Engineer: The target is a GIY-YIG domain-containing protein from Bacteroidota, possibly just one domain of it: MKYFDYIIYSPGIDSYYKGQTSCLEDRLNRHNRGYEKATQHGAPWELVWSTTKPTRGEALQLEKKLKNLSREKTIEFIKKYS

The starting binder is a nanobody, numbered sequentially rather than by an antibody scheme: EVQLVESGGGLVQPGGSLRLSCAASGFHTEYFSMSWVRQAPGKGLEWVATIRSGEGYIDYVDSVQGRFTISRDNAKKSLYLQMNSLRAEDTAVYYCARGIYLYRPRRYEILKRGQGTLVTVSS

This is the structural model for those sequences.
């Protein structure tokens, strides 16, 4: 089973969102169809970074780190780990 | 490691055609937008075209609209640029790129690009 961490970007509100999921395609579709409360106001969203982790614990740990990043640190992270 | 390798450049007469290819590796290419950018001699980088993940959204800079076609093959992890009706001002090094496309104002920020392939349009 794959555990994804991801960062999406909304050009419309110029904002980044970080998440974790076991099914990246389904989760991206939900963000873009307005089914996710936290991101519905920013649709459409574009994937700008993702990775997989072998365990849920590792994926959740990375998600926590990603969510603590400022906008500038998020952009630096994407550039460094792309 | 993300890698992007362009090919297909060359010398062509005005009105001619070329097809550029880009081989991508090291990431899940099917989920990312992919772009072509170019740099004419002595000039800065110019965004040319973007194809978003899936088959939905394609956009071009006005100067190539109707002449260039961007496409992708997710199974081969490849990006293509079919260039028709080439003009002298299309002379540039063309780069396959991954980046962030902004819609307001329109701006493309490059995260990764290849070494490029040279296209020369000359009589």
């Amino acid at each position: 089973m794959k555990y994804f961490d991801y960062i999406i970007y909304s050009p419309g509100i110029d904002s980044y969102y970080k998440g974790q999921t076991s099914c990246l395609e389904d989760r991206l579709n939900r963000h873009n169809r307005g089914y996710e409360k936290a991101t519905q106001h920013g649709a459409p969203w574009e994937l700008v970074w993702s990775t997989t982790k072998p365990t849920r614990g590792e994926a959740l740990q990375l998600e926590k780190k990603l969510k603590n990043l400022s906008r500038e640190k998020t952009i630096e992270f994407i550039k460094k780990y792309s | 490691e993300v890698q992007l390798v362009e090919s297909g450049g060359g010398l062509v007469q005005p009105g001619g055609s070329l097809r550029l290819s880009c081989a991508a590796s090291g990431f899940h290419t099917e989920y990312f937008s992919m772009s072509w950018v170019r740099q004419a001699p002595g000039k800065g980088l110019e965004w040319v075209a973007t194809i978003r993940s899936g088959e939905g959204y394609i956009d071009y800079v006005d100067s190539v609209q109707g002449r260039f076609t961007i496409s992708r093959d997710n199974a081969k992890k490849s990006l293509y640029l079919q260039m028709n009706s080439l003009r002298a001002e299309d002379t540039a090094v063309y780069y396959c790129a991954r980046g962030i496309y902004l819609y307001r104002p329109r701006r493309y920020e490059i995260l990764k690009r290849g070494q490029g392939t040279l296209v020369t349009v000359s009589s």

What is the site like?

Analyst: It spans strands, helices and loops, mixing hydrophobic and charged side chains. All structures and outcomes here are computed, not measured.

Engineer: The starting binder has no reliable placement, so its contacts are unknown. Do Glu109Ile and Leu111Ile in CDR3 strengthen its hold?

Analyst: Yes, predicted binding strengthens, making this variant the current lead. Ile111 rests against target Ile78 and Lys79, while Ile109 grazes target Ile75 and Lys79. The nonpolar pair probably suits this helix, including the lysine's hydrocarbon stem.

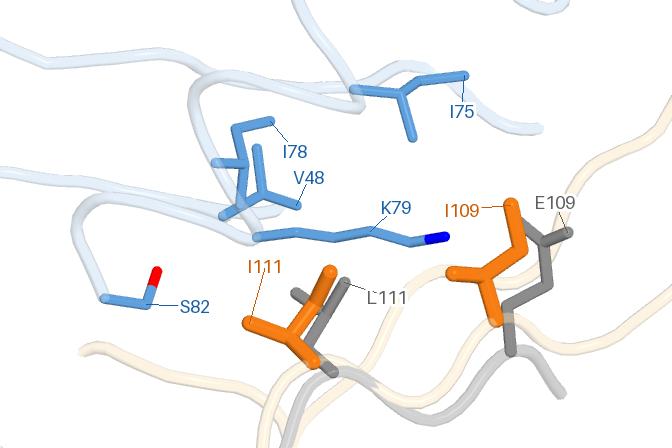
Glu109Ile and Leu111Ile, old side chains gray and new orange, with target Val48, Ile75, Ile78, Lys79 and Ser82 in blue. Here and below, any dashes link polar atoms that lie close in one sampled model; some don't hold up in repeat predictions, and the text doesn't count them.

Engineer: Binder Tyr101, also in CDR3, only brushes target Tyr9. In which direction does Tyr101Ser push binding?

Analyst: Essentially nowhere in the prediction, so the lead stays. The backbone of Ser101 gains a hydrogen bond to target Tyr9 as that of binder Tyr103 loses one, perhaps an even trade.

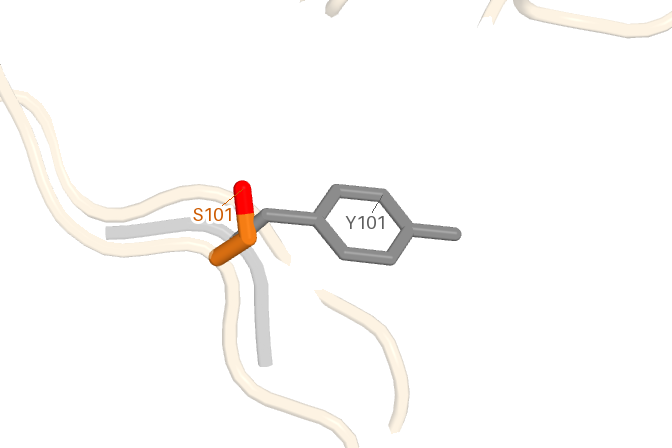
Tyr101Ser, with no target residue near enough to draw.

Engineer: Arg52 in CDR2 forms a salt bridge with target Glu46. Binder Tyr103 touches target Asp14, and its backbone hydrogen-bonds to target Tyr9. With Arg52Met and Tyr103Phe, does the binder hold on differently?

Analyst: Yes, its predicted hold is far weaker, with no dependable placement. Methionine cannot keep the salt bridge, a plausible cause, though losing the tyrosine hydroxyl may also matter.

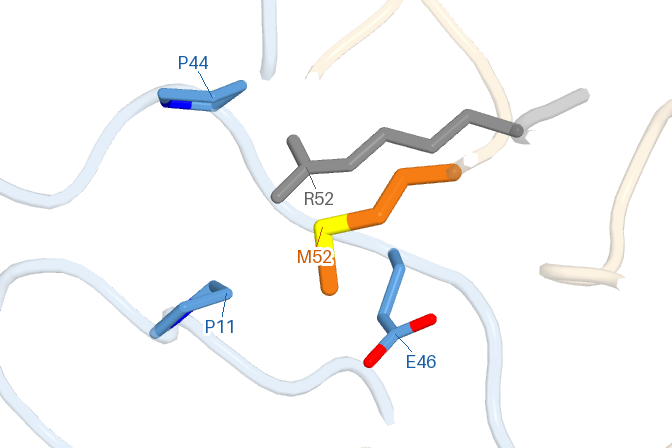
Arg52Met with target Pro11, Pro44 and Glu46.

Engineer: Binder Arg98 hydrogen-bonds to target Ser82, and Tyr101 skims target Tyr9. Is Arg98Phe with Tyr101Met harmful or helpful?

Analyst: Harmful, by prediction, and the binder's position becomes uncertain. Since position 101 tolerates serine, suspicion falls on exchanging the charged arginine for a nonpolar ring, though neither swap appears alone.

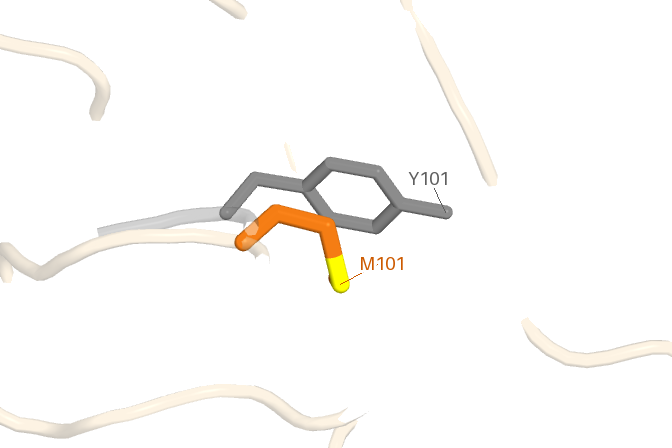
Tyr101Met, with no target residue in drawing range.

Engineer: In CDR1, Tyr31 lies against target Leu24, Glu25 and Leu47, and Phe32 against target Leu47, Val48 and Trp49. Do Tyr31Met and Phe32Tyr strengthen the hold?

Analyst: Yes, modelled binding improves, and both swaps carry forward. Met31 touches target Leu24 and Glu25. Tyr32 keeps the ring's packing and adds hydrogen bonds to target Ser50, including its backbone, while binder Tyr103 loses its bond to target Tyr9. The new bonds may help, but the swaps' effects cannot be separated.

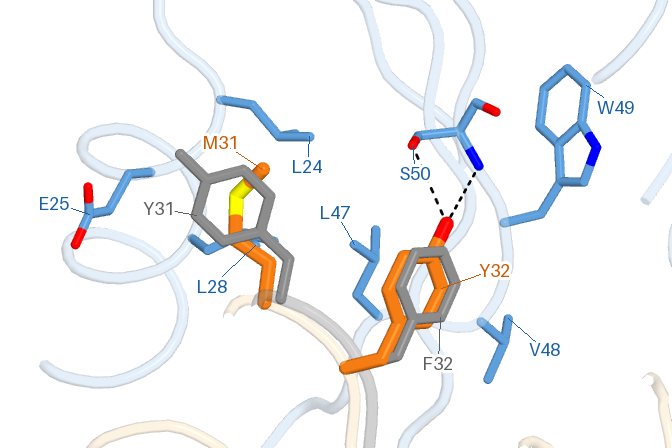
Tyr31Met and Phe32Tyr with target Leu24, Glu25, Leu47, Val48, Trp49 and Ser50.

Engineer: In CDR3, Ile100 contacts target Tyr9 and Val48, and Leu102 meets that same tyrosine. Which way do Ile100Val and Leu102Met push binding?

Analyst: Sharply downward in the prediction, leaving no trustworthy arrangement. Valine is shorter and methionine more flexible, so either could loosen this hydrophobic packing.

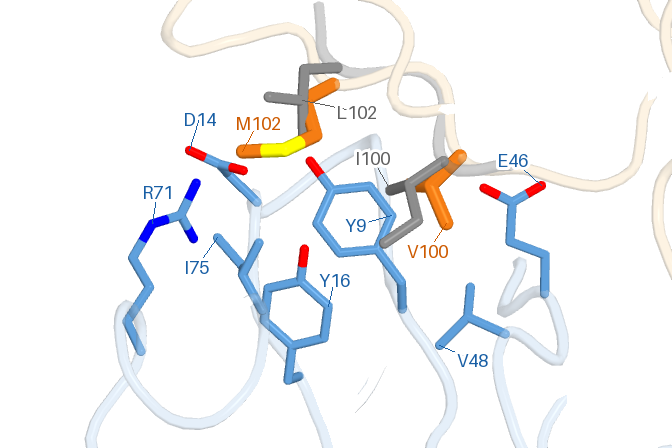
Ile100Val and Leu102Met with target residues including Tyr9, Tyr16 and Val48.

Engineer: Binder Tyr32 runs along target Leu47 to Ser50, while Tyr101 grazes target Tyr9, Pro11 and Glu46. Do Tyr32Thr and Tyr101Thr alter the hold?

Analyst: Yes, the binder is expected to hold far less well and cannot be placed reliably. Threonine probably cannot cover the strand as the ring at 32 does, though the second swap may contribute.

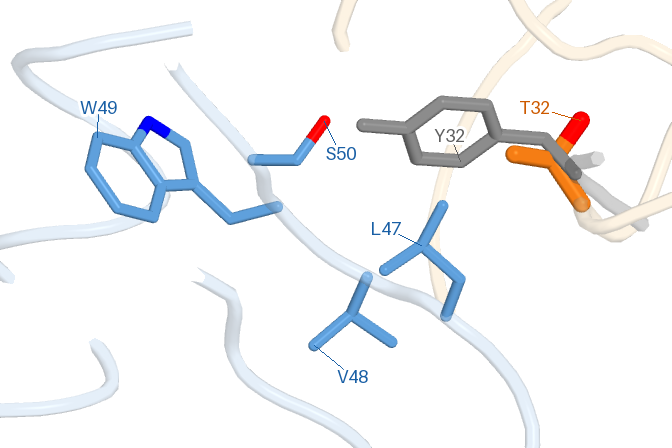
Tyr32Thr with target Leu47, Val48, Trp49 and Ser50.

Engineer: In CDR1, His28 just reaches target Phe4, and Met31 sits on target Leu24 and Glu25. Are His28Leu and Met31Phe harmful or helpful?

Analyst: Helpful, the predictions suggest, and this becomes the current lead. Binder Leu28 meets target Leu24. Phe31 nestles among target Glu25, Leu28, Asn29 and Leu47, with a backbone-to-backbone hydrogen bond to the last. That fit seems to outweigh losing the hydrogen bonds to target Ser50 and Ser82, and having binder Glu30 near the similarly charged target Glu25.

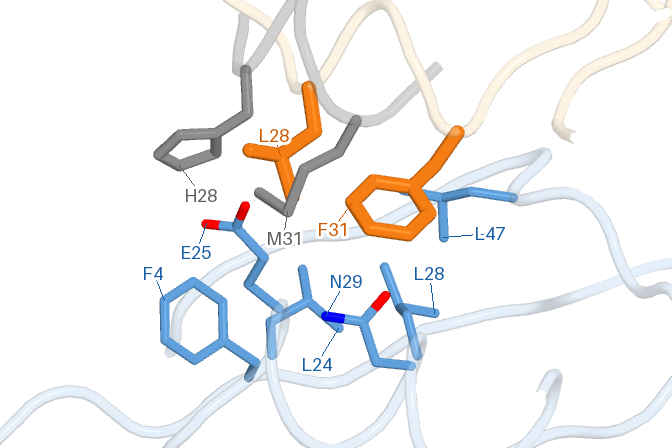
His28Leu and Met31Phe with target Phe4, Leu24, Glu25, Leu28, Asn29 and Leu47.

Engineer: Glu55 in CDR2 has no lasting target contact. Does Glu55Ser strengthen binding?

Analyst: Yes, computed binding improves, and the swap is kept. Ser55 makes no lasting contact either, so the contacts do not explain the gain.

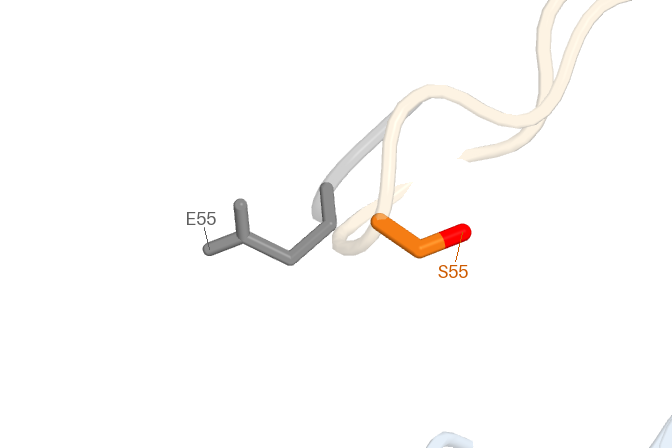
Glu55Ser, with no target residue close enough to show.

Engineer: Binder Phe31 spans the target's helix and strand, and Tyr32 covers target Leu47 and Val48. In CDR3, Ile100 touches target Val48 and Ile78, and Lys112 rests on target Ser82. Where do Phe31Val, Tyr32Ile, Ile100Val and Lys112Gln push binding?

Analyst: Steeply downward, as modelled, with no reliable placement. Removing two rings and shortening residue 100 probably strips away hydrophobic packing, but no single swap can be blamed.

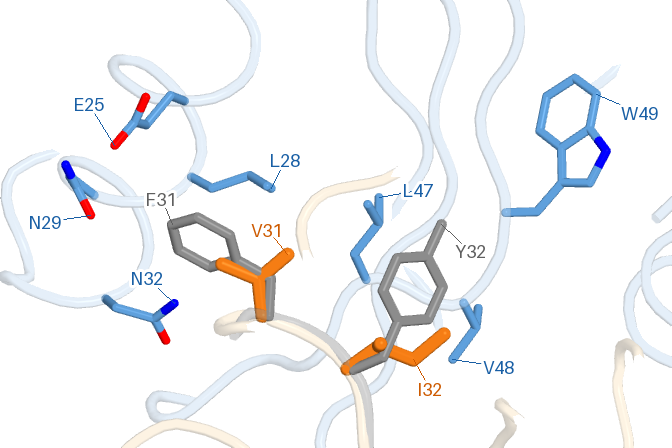
Phe31Val and Tyr32Ile with target Glu25, Leu28, Asn29, Leu47, Val48 and Trp49.

Engineer: Neither Thr29 in CDR1 nor Arg107 in CDR3 consistently touches the target. Does the variant with Thr29Phe and Arg107Asp hold on any differently?

Analyst: Yes, its predicted hold weakens. Neither new residue engages the target, but binder Ile100 trades its contact with target Ile78 for target Tyr9, so the harm may be indirect.

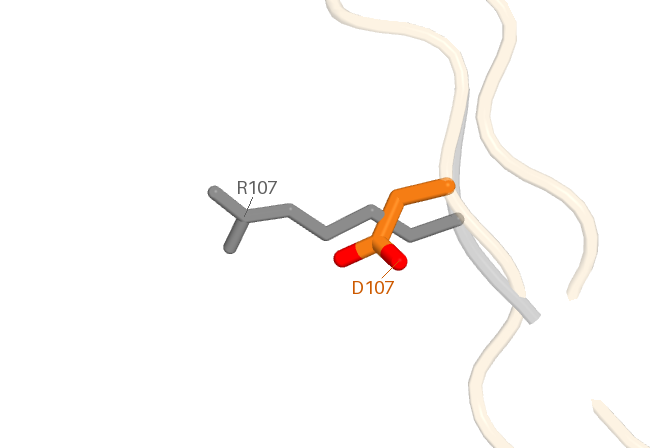
Arg107Asp, with no target residue near enough to draw.

Engineer: Binder Phe31 still sits among target Glu25, Leu28, Asn29 and Leu47, and binder Ile109 leans on target Lys79. Are Phe31Tyr and Ile109Val harmful or helpful?

Analyst: Apparently harmful to predicted binding. Tyr31 keeps the backbone bond and gains a hydrogen bond to target Glu25, but loses target Asn29. Val109 only skims target Ile75 and Lys79, and binder Ile100 again shifts from target Ile78 to Tyr9. The lost packing may cost more than the new bond returns.

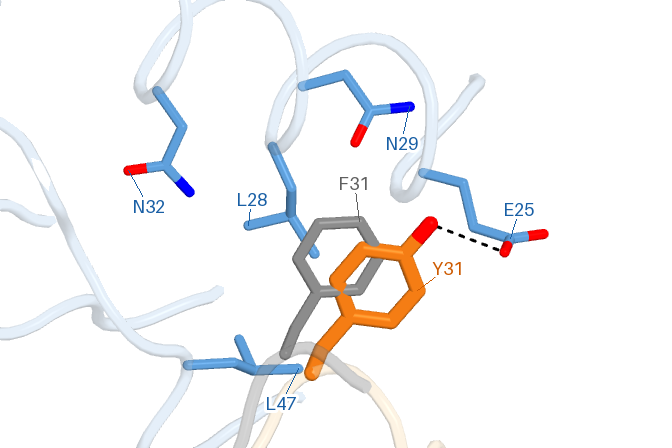
Phe31Tyr with target Glu25, Leu28, Asn29, Asn32 and Leu47.

Engineer: Binder Tyr101 makes only glancing contact with target Tyr9. Does Tyr101Phe strengthen the hold?

Analyst: No, modelled binding stays roughly where it is, and the current lead stands. Phe101 brushes the same residue, suggesting that the hydroxyl adds little.

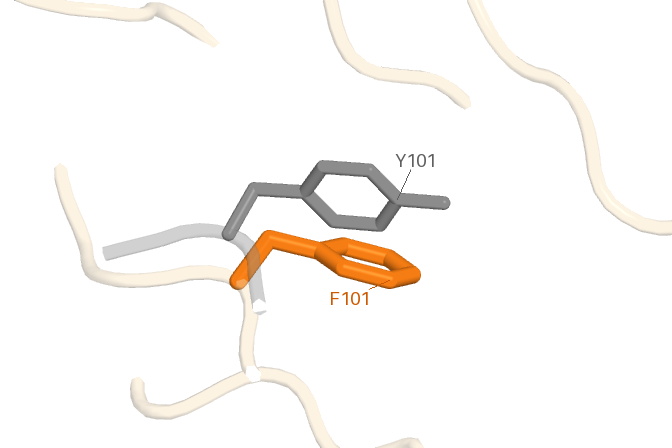
Tyr101Phe, with no target residue in drawing range.

Engineer: Binder Phe31 and Tyr32 both lie on target Leu47, the first also reaching the helix and the second target Val48. In which direction do Phe31Asn and Tyr32Gln push binding?

Analyst: Far downward in the prediction, and the binder has no clear position. Smaller, polar amides are probably poor substitutes for rings on this largely hydrophobic patch.

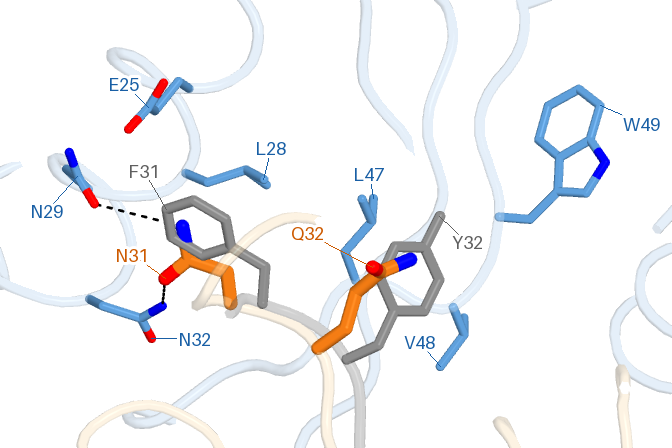
Phe31Asn and Tyr32Gln with target Glu25, Leu28, Asn29, Leu47, Val48 and Trp49.

Engineer: Binder Phe31 has those same contacts, while Ser53 in CDR2 grazes target Trp45 and Glu46. With Phe31Ile and Ser53Asn, does the hold change?

Analyst: Yes, it is expected to be much weaker, again without a dependable arrangement. Isoleucine is nonpolar too, so position 31 may need the ring's size and shape as well. The bulkier Asn53 could also be responsible.

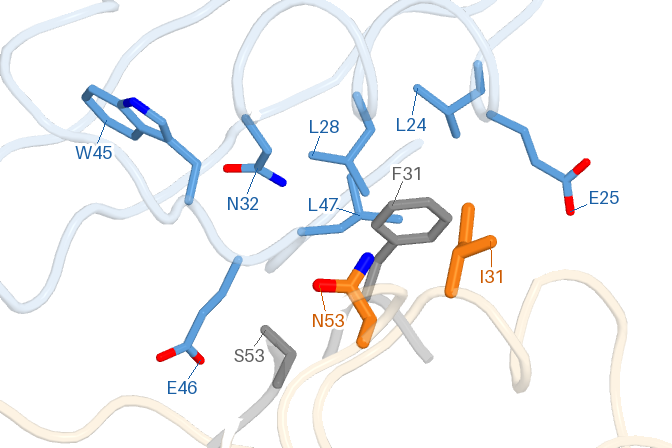
Phe31Ile and Ser53Asn with target Leu24, Glu25, Leu28, Trp45, Glu46 and Leu47.

Engineer: Binder Ile100 lies against target Val48 and Ile78. Met34 in CDR1, and Arg107 and Ile110 in CDR3, have no persistent target contact. Are Met34Leu, Ile100Leu, Arg107Thr and Ile110Val harmful or helpful?

Analyst: Helpful, by prediction, and all four are kept. Leu100 touches the same two target residues, while the other three still make no regular contact. Leucine's branching may fit better, or the other swaps may shape the loops, but the contacts do not settle it.

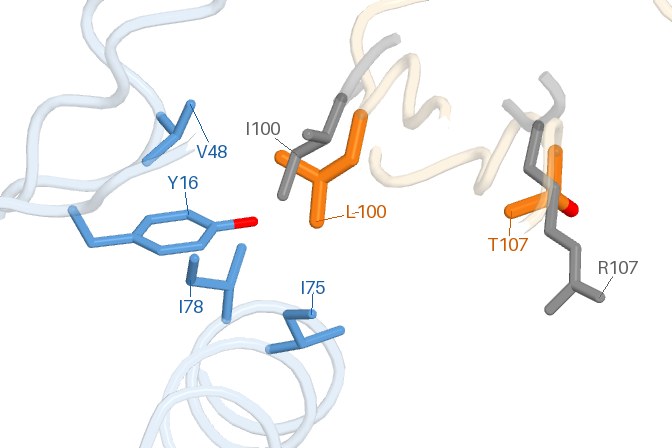
Ile100Leu and Arg107Thr with target Tyr16, Val48, Ile75 and Ile78.

Engineer: Which design is best overall?

Analyst: That last variant, which has a confidently modelled interface and is predicted to bind far better than the start: EVQLVESGGGLVQPGGSLRLSCAASGFLTEFYSLSWVRQAPGKGLEWVATIRSGSGYIDYVDSVQGRFTISRDNAKKSLYLQMNSLRAEDTAVYYCARGLYLYRPRTYIVIKRGQGTLVTVSS

It carries His28Leu, Tyr31Phe, Phe32Tyr, Met34Leu, Glu55Ser, Ile100Leu, Arg107Thr, Glu109Ile, Ile110Val and Leu111Ile.

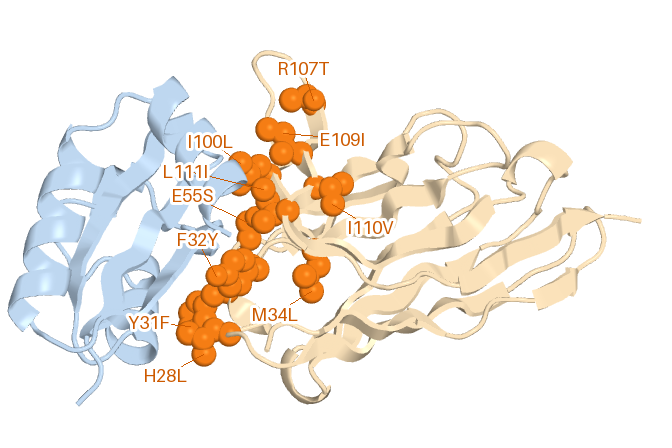
The final complex, target pale blue and binder pale orange, with side chains that differ from the start as orange spheres.

Engineer: What does this target want from a binder?

Analyst: The predictions favor two areas of hydrophobic packing. In CDR1, that means leucine at 28 against target Leu24, phenylalanine at 31 between target Leu28 and Leu47, and an aromatic ring at 32 over target Leu47 and Val48. In CDR3, it means leucine at 100 against target Val48 and Ile78, leucine at 102 on target Tyr9, and isoleucines at 109 and 111 along the helix bearing target Ile78 and Lys79.

Polar contacts complete the modelled interface. Binder Arg52 and Arg104 form salt bridges with target Glu46 and Asp14 respectively, and binder Ser33 hydrogen-bonds to target Glu46. Binder position 101 tolerates serine or phenylalanine, and serine is favored over glutamate at 55.

The predictions argue against smaller, nonaromatic replacements for the rings at 31 and 32, valine at 100 or 109, and removing the arginine at 52 or 98, though each warning rests on variants with several swaps.